User: The target is a bacterial PEP-utilising enzyme mobile domain-containing protein.

Target sequence: MQQIKGFAGSQGSVTDIARVLLDINEIGKFEAGNILVTVSTSPQWTPIMRLASAIVTDIGGSLSHAAIVSREFGIPAVVGTKKATKTIKDGQKITVDGSKGIVYLS

Starting antibody Fv, with heavy (HC) and light (LC) chains each numbered sequentially: VH: QVQLQQPGAELVRPGASVKLSCKASGYTFTDYYMNWFKQRPDQGLEWIGRIYPYSGRTHYNQKFKDKAILTVDRSSSTAYMQLSSLTSEDSAVYYCTREDARKAPYTGFDYWGQGTSVTVSS VL: DVVMTQTPLSLPVSLGDQASISCRSSQTLLQLLGLNHLHWYLQKPGQSPKLLIYKVSNRASGVPDRFSGSGSGTDFTLKISRVEAEDLGVYFCSQKVQFPFTFGGGTKLEIK

Computed backbone of the complex, before any changes:
């Protein structure tokens, strides 16, 4: 089982479909309940973060926008993975363990 | 030839429970979310919830969270919805329908079962 | 919840007429920067719903080109350029932008 390590951004564990969005203009491919995989988040991303089942970012730590907002929404998050957007394929089934800071690839 | 097979009718007594089935064929069961709808003649279509067969993860309409439980049996490619504490308000046609879980550009409910007519009678 | 309001509730037509059905959402479906998951379904008498148009304007497989969808924001329209007998039934719009997914109350297309 392949895995990607990052930091625990927000506790919880979810298995669902990943959507890899490299910039906000790709938002149209996101579906409610998907796992959002992106480089980083900022306030303009907040509306789709509320729709996400989990958040995975390449950049960030425990005080990043992604981590803070995910904790507020009660959504699992793994941040600071460095390579999630390059390793995870769009439409891939993944497990986000926000408690351990690990993403498991299927 | 995608098919979602539902039993045609269920007659149940008030206060009982019923478990409705939706057997999928002609596609990879774990690649699609399975959604459930309630339709009464005078109230249109109501989304009850969905289940992701790969993981068992569910999302429910809050209105139905104490009424419906969604499950799957991956080995038989069958989705189930259990309705509890039945009343006359639960008499309706219940549909299952699949939702593409993997393809980003295609997001509608593309195949529907024929529906199960549930009648709650004393 | 996002409320979807359809007008008219009933649309009597003659065969060959153009028909137009309106769907309005209680909030902008594009408020999330291009989320336009607005779909149309047709339910013929005695049948289950069938996907007709997805993401505002894209025809599902096997749907004739006399069907077209348009709109943005809160206002969406389904048009049928020349109504045929097989088009009769109830049309629903729906949103899949956020949970719970919601449908309009329906528009019955019927013969005068």
């Amino acid at each position: 089982m392949q895995q990607i390590k990052g930091f625990a951004g927000s506790q919880g564990s979810v298995t669902d479909i990943a959507r890899v969005l490299l910039d906000i203009n790709e938002i149209g491919k996101f579906e409610a309940g998907n796992i959002l995989v992106t480089v980083s988040t900022s306030p303009q991303w907040t509306p789709i973060m509320r729709l996400a089942s989990a958040i995975v970012t390449d950049i960030g730590g425990s005080l990043s926008h992604a981590a803070i907002v995910s904790r507020e929404f009660g959504i699992p998050a793994v941040v600071g993975t460095k390579k999630a957007t390059k390793t995870i394929k769009d439409g891939q089934k993944i497990t986000v363990d926000g408690s351990k800071g690990i993403v498991y690839l299927s | 030839q995608v098919q979602l097979q539902q039993p045609g009718a269920e007659l149940v007594r008030p206060g009982a429970s019923v478990k409705l089935s939706c057997k999928a064929s002609g596609y990879t069961f774990t690649d699609y979310y399975m959604n459930w709808f309630k339709q009464r003649p005078d109230q249109g279509l109501e989304w009850i919830g969905r289940i992701y067969p790969y993981s068992g993860r569910t999302h429910y309409n809050q209105k139905f969270k104490d009424k419906a439980i969604l499950t799957v049996d991956r080995s038989s490619s069958t989705a189930y919805m259990q309705l509890s504490s039945l009343t006359s308000e639960d008499s309706a046609v219940y549909y299952c329908t699949r939702e593409d879980a993997r393809k980003a550009p295609y997001t509608g409910f593309d195949y529907w079962g024929q529906g199960t007519s549930v009648t709650v009678s004393s | 919840d996002v409320v979807m309001t359809q007008t008219p509730l009933s649309l009597p037509v003659s065969l060959g007429d153009q028909a137009s059905i309106s769907c309005r959402s209680s909030q902008t479906l594009l408020q999330l920067l291009g989320l336009n998951h607005l779909h149309w379904y047709l339910q013929k008498p005695g049948q289950s719903p069938k996907l007709l148009i997805y993401k505002v304007s894209n025809r599902a497989s096997g749907v004739p080109d006399r069907f077209s969808g348009s709109g943005s924001g809160t206002d969406f329209t389904l048009k049928i350029s020349r109504v045929e007998a097989e088009d009769l039934g109830v049309y629903f719009c729906s949103q899949k932008v956020q949970f719970p997914f919601t449908f309009g109350g329906g528009t019955k297309l019927e013969i005068k």

Reply: The structures and effects on binding are a prediction model's presumably reasonable guesses, and none is measured.

User: What happens with HC Arg102 to Glu, HC Phe109 to Tyr and LC His37 to Arg?

Reply: Expected affinity is about unchanged, so the starting design stays. HC Glu102 keeps the hydrogen bond to target Arg19, which uses the antibody's backbone and so can survive a charge reversal. LC Arg37 bonds to the backbone of target Gly28 as well as Phe30, while HC 109 makes no steady contact either way.

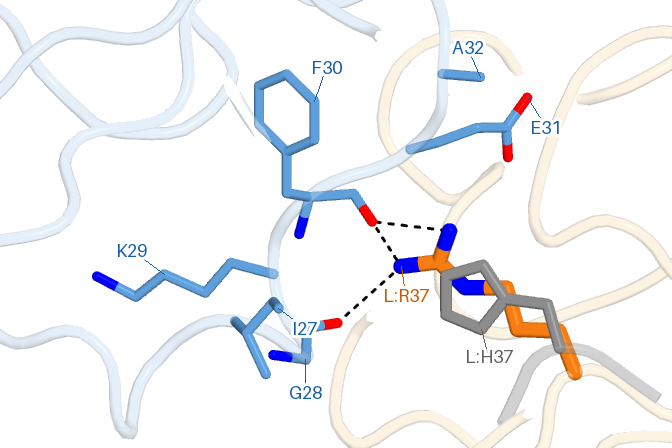
LC His37 to Arg near target Gly28 and Phe30, with the old side chain gray, the new one orange and the target blue. In every panel, a dashed line is a polar contact in that particular model; a bond that most other predictions lack is treated as absent in the text.

User: What about HC Arg57 to Asn, HC Ala104 to Ser and LC Leu35 to Met?

Reply: This candidate is expected to enhance affinity and becomes the best design so far. Like the arginine, HC Asn57 packs on target Val14 and hydrogen-bonds to Ser53, but its short amide also bonds to Asp16. HC Ser104 only grazes target Arg19, and LC Met35 loses the leucine's packing on target Ile27 and Gly28. The added bond may help, though no swap is isolated.

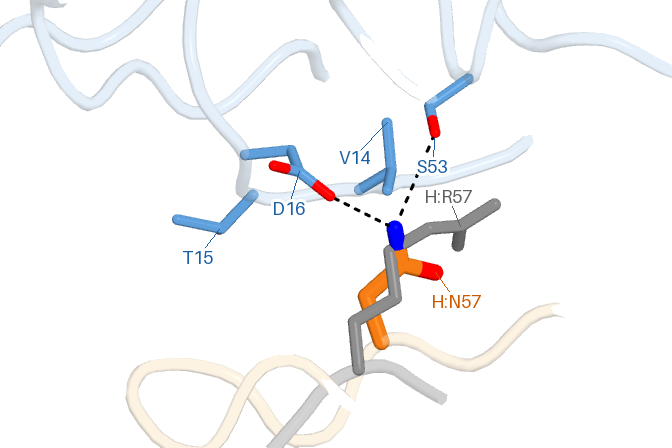
HC Arg57 to Asn beside target Val14, Asp16 and Ser53.

User: And HC Tyr33 to Asn, Tyr54 to Phe and Ser55 to Ala?

Reply: Expected affinity falls sharply, and no reliable binding mode emerges. HC Tyr33 normally packs on and hydrogen-bonds to target Asp16, HC Tyr54 rests on target Thr15 and Lys93, and HC Ser55 bonds to the Thr15 backbone. All three lose a hydroxyl, but their effects cannot be separated.

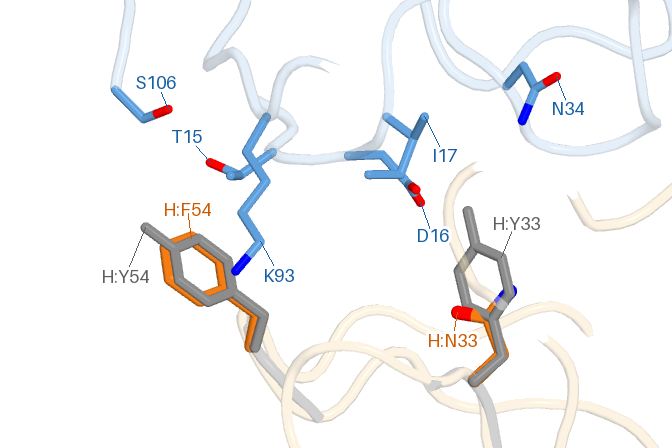
HC Tyr33 to Asn and Tyr54 to Phe, overlaid on the earlier pose near target Thr15, Asp16 and Lys93.

User: How does HC Ser55 to Thr fare alone?

Reply: It is expected to reduce affinity greatly, leaving the complex uncertain. Threonine retains the hydroxyl that bonds to the backbone of target Thr15, so its extra methyl may crowd a snug site or strain the CDR-H2 loop.

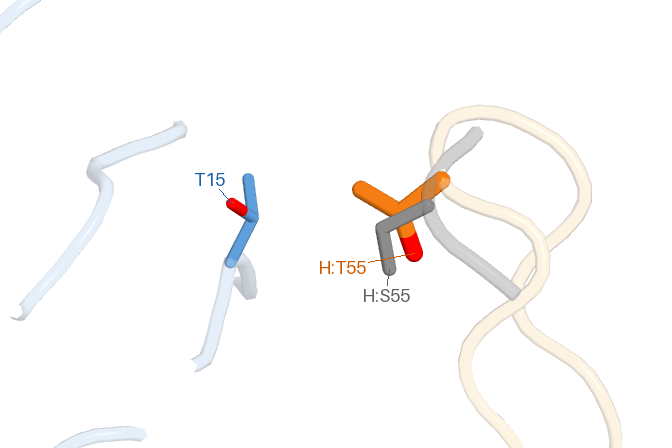
HC Ser55 to Thr beside target Thr15.

User: And HC Asn57 to Tyr?

Reply: A large drop in affinity is expected, with no dependable pose. The asparagine bonds to target Asp16 and Ser53. Since the long, flexible arginine also fits here, the trouble is probably a rigid ring that cannot place its polar group suitably.

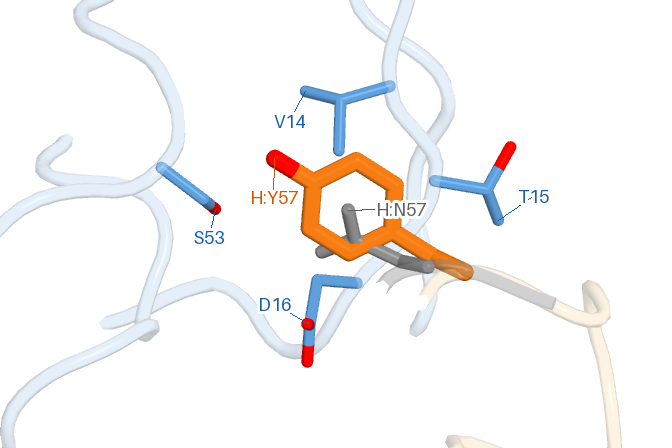
HC Asn57 to Tyr near target Val14, Asp16 and Ser53.

User: What do HC Asp31 to Tyr and Tyr106 to Glu do?

Reply: Together they are expected to reduce affinity steeply, and the pose is unresolved. They remove the salt bridge from HC Asp31 to target Lys93 and the ring that packs on target Lys29. Either loss could matter.

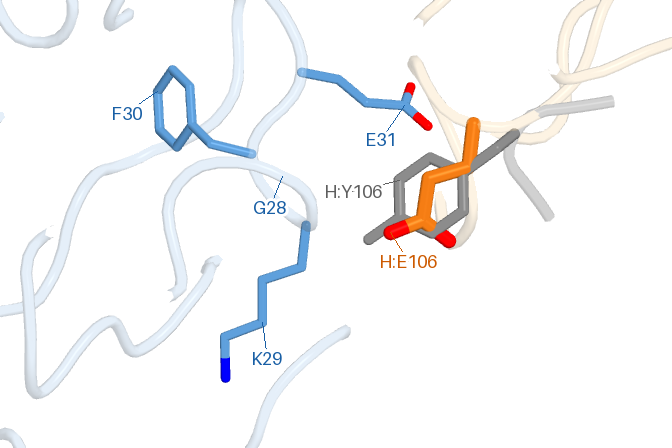
HC Tyr106 to Glu, overlaid on the earlier pose near target Lys29 and Glu31.

User: What about HC Arg102 to Glu, HC Lys103 to Tyr and LC Phe99 to Leu?

Reply: Expected affinity hardly moves, so the swaps are not kept, but the antibody docks differently. HC 102 leaves target Arg19 for Gly61, Leu63 and Ser64, and HC Tyr103 packs on target Leu63, whereas the lysine only brushed Arg19. LC 99 trades packing on target Ala32 and Gly33 for a backbone bond to Gln44. This says little about their fit at the original site.

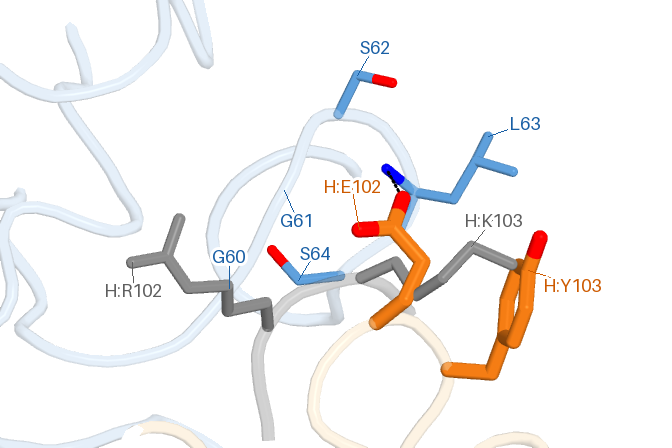
HC Arg102 to Glu and Lys103 to Tyr near target Gly61, Leu63 and Ser64, with the old binder overlaid on the new pose.

User: And HC Arg50 to Tyr, Tyr52 to Gly and Tyr106 to His?

Reply: This candidate is expected to reduce affinity greatly and has no convincing pose. HC Arg50 ordinarily bonds to the backbone of target Ala32, HC Tyr52 covers target Asp16, Ile17 and Lys93, and HC Tyr106 leans on target Lys29. Glycine removes a whole ring's packing, though all three swaps may contribute.

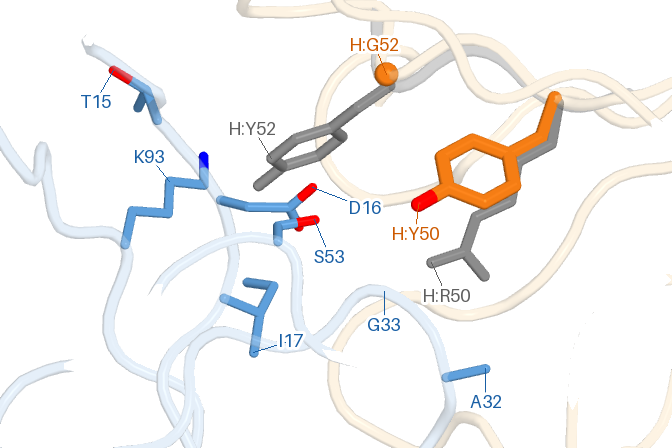
HC Arg50 to Tyr and Tyr52 to Gly, overlaid on the earlier pose near target Asp16, Ile17, Ala32 and Lys93.

User: How about HC Tyr33 to Trp with LC Val97 to Ile?

Reply: Much weaker affinity is expected, and the docking is uncertain. Tryptophan is bulkier and lacks the hydroxyl suited to target Asp16. LC Val97 only skims target Ala32 and Leu51, but the larger isoleucine cannot be ruled out as a cause.

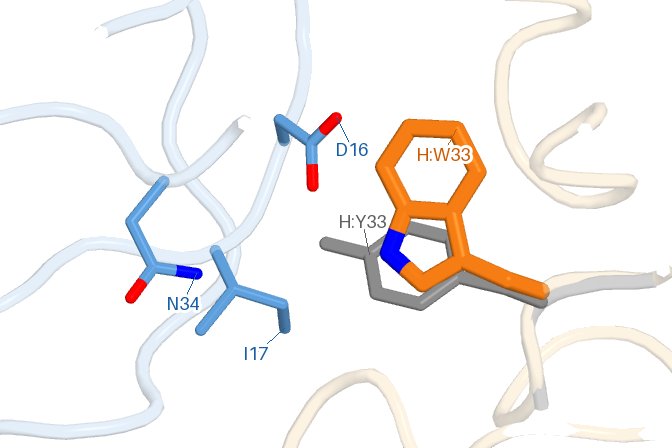
HC Tyr33 to Trp, overlaid on the earlier pose near target Asp16, Ile17 and Asn34.

User: What does LC Leu33 to Pro do?

Reply: It is expected to leave affinity roughly level and is not carried forward. The leucine packs on target Ile27 and Ile48, while proline makes no lasting contact, suggesting that this hydrophobic patch contributes little.

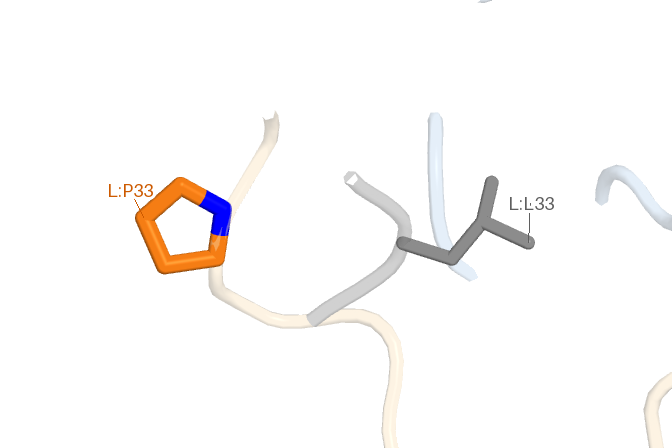
LC Leu33 to Pro, with the old binder overlaid on the new pose and no target residue close enough to draw.

User: And HC Arg50 to Phe, Asn57 to Ile and Lys103 to Tyr?

Reply: Expected affinity drops a long way, with no trustworthy pose. Phenylalanine and isoleucine side chains cannot form the hydrogen bonds that HC Arg50 makes to target Ala32 and HC Asn57 to target Asp16 and Ser53. That is a plausible cause, although HC 103, which has little target contact, changes too.

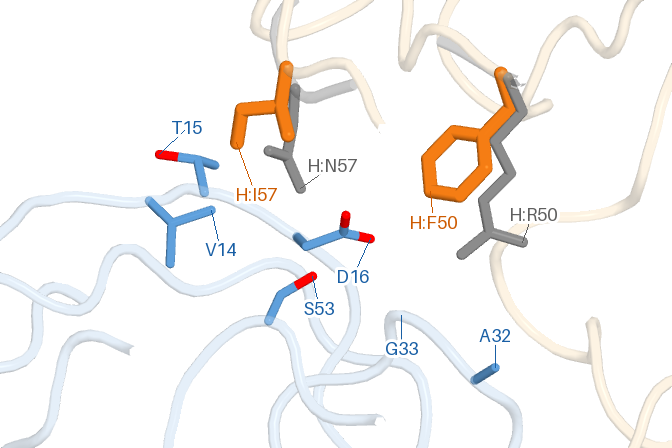
HC Arg50 to Phe and Asn57 to Ile, overlaid on the earlier pose near target Asp16, Ala32 and Ser53.

User: What about LC Phe99 to Ala?

Reply: This swap is expected to reduce affinity markedly. The CDR-L3 ring lies on target Ala32 and Gly33, whose small size lets a flat group come close, whereas alanine scarcely reaches Ala32. Some contacts form elsewhere, but HC Asp31 loses target Lys93 and HC Tyr106 loses target Lys29, so the ring may steady the whole interface.

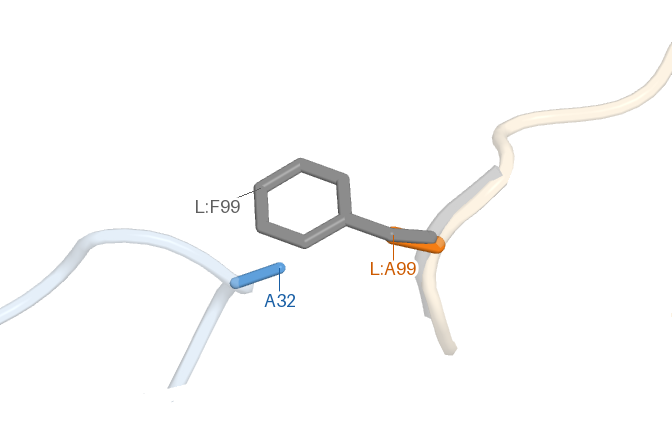
LC Phe99 to Ala near target Ala32, with the old binder overlaid on the new pose.

User: And HC Asp110 to Glu?

Reply: Enhanced affinity is expected, making this the best design so far. Neither acid has a steady target contact, but LC Met35 now packs on target Leu51 and LC Phe101 on target Glu31. The effect is presumably indirect, perhaps through the shape of CDR-H3.

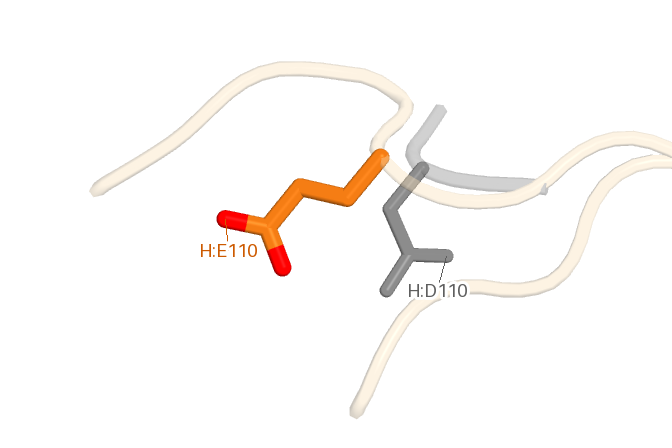
HC Asp110 to Glu, with no target residue close enough to draw.

User: What happens with HC Glu99 to Val and LC Gly34 to Leu?

Reply: The pair is expected to enhance affinity and gives the new best design so far. HC Glu99 sits near target Glu31, so a neutral valine probably relieves repulsion, though it is not tested alone. LC Gly34 just brushes target Ile27, neither new residue holds a target contact, and LC Met35 loses its packing on target Leu51.

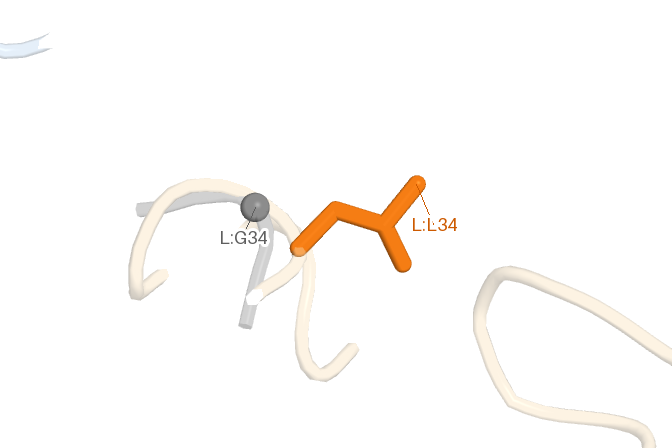
LC Gly34 to Leu, with no target residue close enough to draw.

User: How does HC Tyr106 to Phe compare?

Reply: Affinity is expected to stay much the same, so tyrosine remains. The ring still packs on target Lys29 and adds Arg19, while a few other contacts fade, including the bond from HC Asn57 to target Ser53. The hydroxyl seems dispensable.

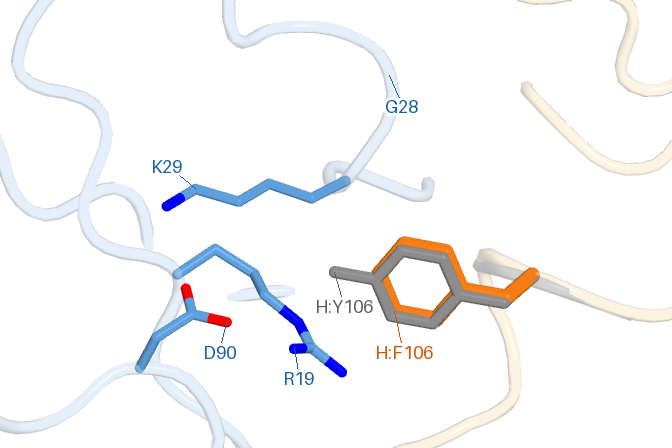
HC Tyr106 to Phe near target Arg19 and Lys29.

User: And HC Ser104 to Arg?

Reply: It is expected to reduce affinity. In the best design so far, the serine hydrogen-bonds to target Glu31. Arginine forms a salt bridge there but also presses against the positive target Arg19, and HC Pro105 loses its packing on target Arg19, Phe30 and Glu31. Those costs apparently outweigh the bridge.

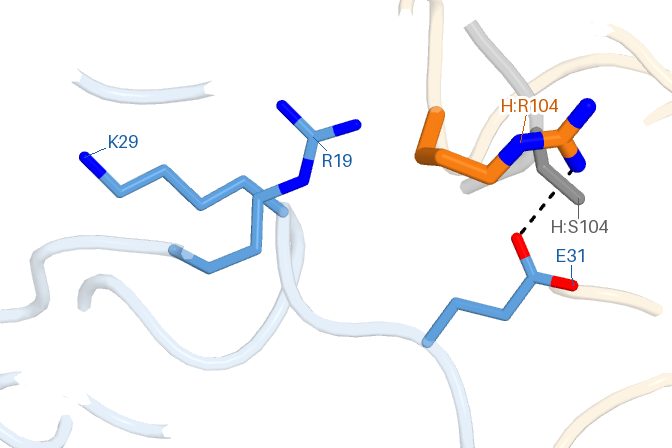
HC Ser104 to Arg near target Arg19, Lys29 and Glu31.

User: What about HC Tyr52 to Arg and Asn57 to Leu?

Reply: These swaps are expected to reduce affinity severely. HC Arg52 forms a salt bridge with target Asp16 but gives up the ring's packing on Asp16, Ile17 and Lys93. HC Leu57 hardly meets the target and loses the asparagine's hydrogen bonds. The HC Asp31 salt bridge and HC Ser55 hydrogen bond also vanish, so one new charge pair seems poor compensation.

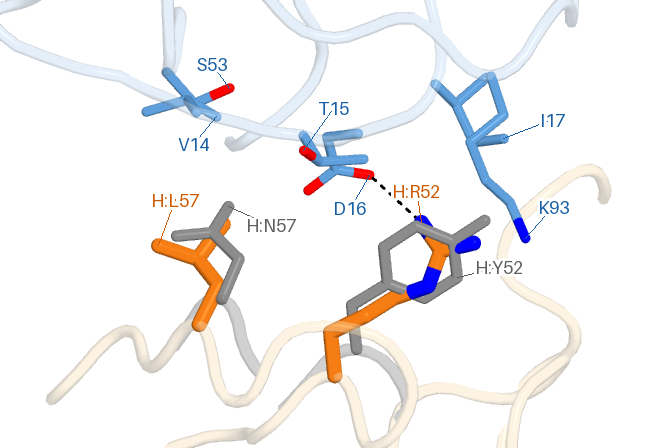
HC Tyr52 to Arg and Asn57 to Leu near target Asp16, Ile17, Ser53 and Lys93.

User: Which design comes out best overall?

Reply: The one combining HC Asn57, Val99, Ser104 and Glu110 with LC Leu34 and Met35. Its expected affinity is far above the starting design's, and its interface is confidently modelled.

Final sequence: VH: QVQLQQPGAELVRPGASVKLSCKASGYTFTDYYMNWFKQRPDQGLEWIGRIYPYSGNTHYNQKFKDKAILTVDRSSSTAYMQLSSLTSEDSAVYYCTRVDARKSPYTGFEYWGQGTSVTVSS VL: DVVMTQTPLSLPVSLGDQASISCRSSQTLLQLLLMNHLHWYLQKPGQSPKLLIYKVSNRASGVPDRFSGSGSGTDFTLKISRVEAEDLGVYFCSQKVQFPFTFGGGTKLEIK

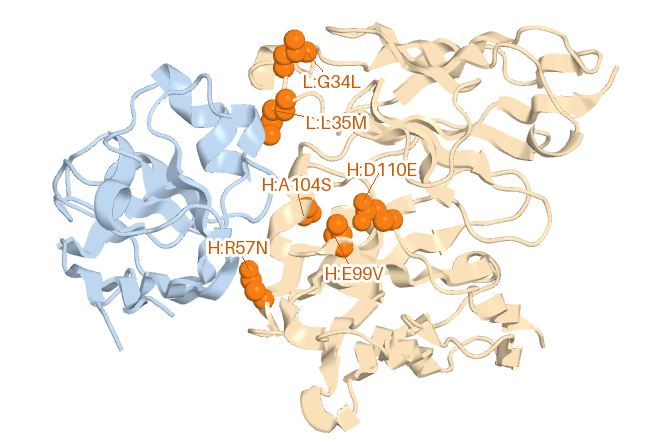
The whole final complex, with the target pale blue, the binder pale orange and side chains that differ from the start as orange spheres.

User: What does this target want from a binder?

Reply: Around target Val14 to Ile17, Ser53 and Lys93, the predictions favor a small serine at HC 55 and a hydrogen-bonding asparagine at HC 57. They also favor keeping the tyrosines at HC 33, 52 and 54 and the acidic HC Asp31, though these change only alongside other swaps.

Along target Lys29 to Gly33, they favor aromatic rings at LC 99 and HC 106 and a small polar residue at HC 104. Target Glu31 pairs with the positive HC Arg50 and LC Lys96, and a neutral HC 99 probably suits it. Glutamate at HC 110 appears to help indirectly.

The predictions argue against branching at HC 55, rings or hydrophobic residues at HC 57, shrinking LC Phe99 to alanine, and adding a salt bridge that disrupts neighboring packing or puts positive charge against target Arg19.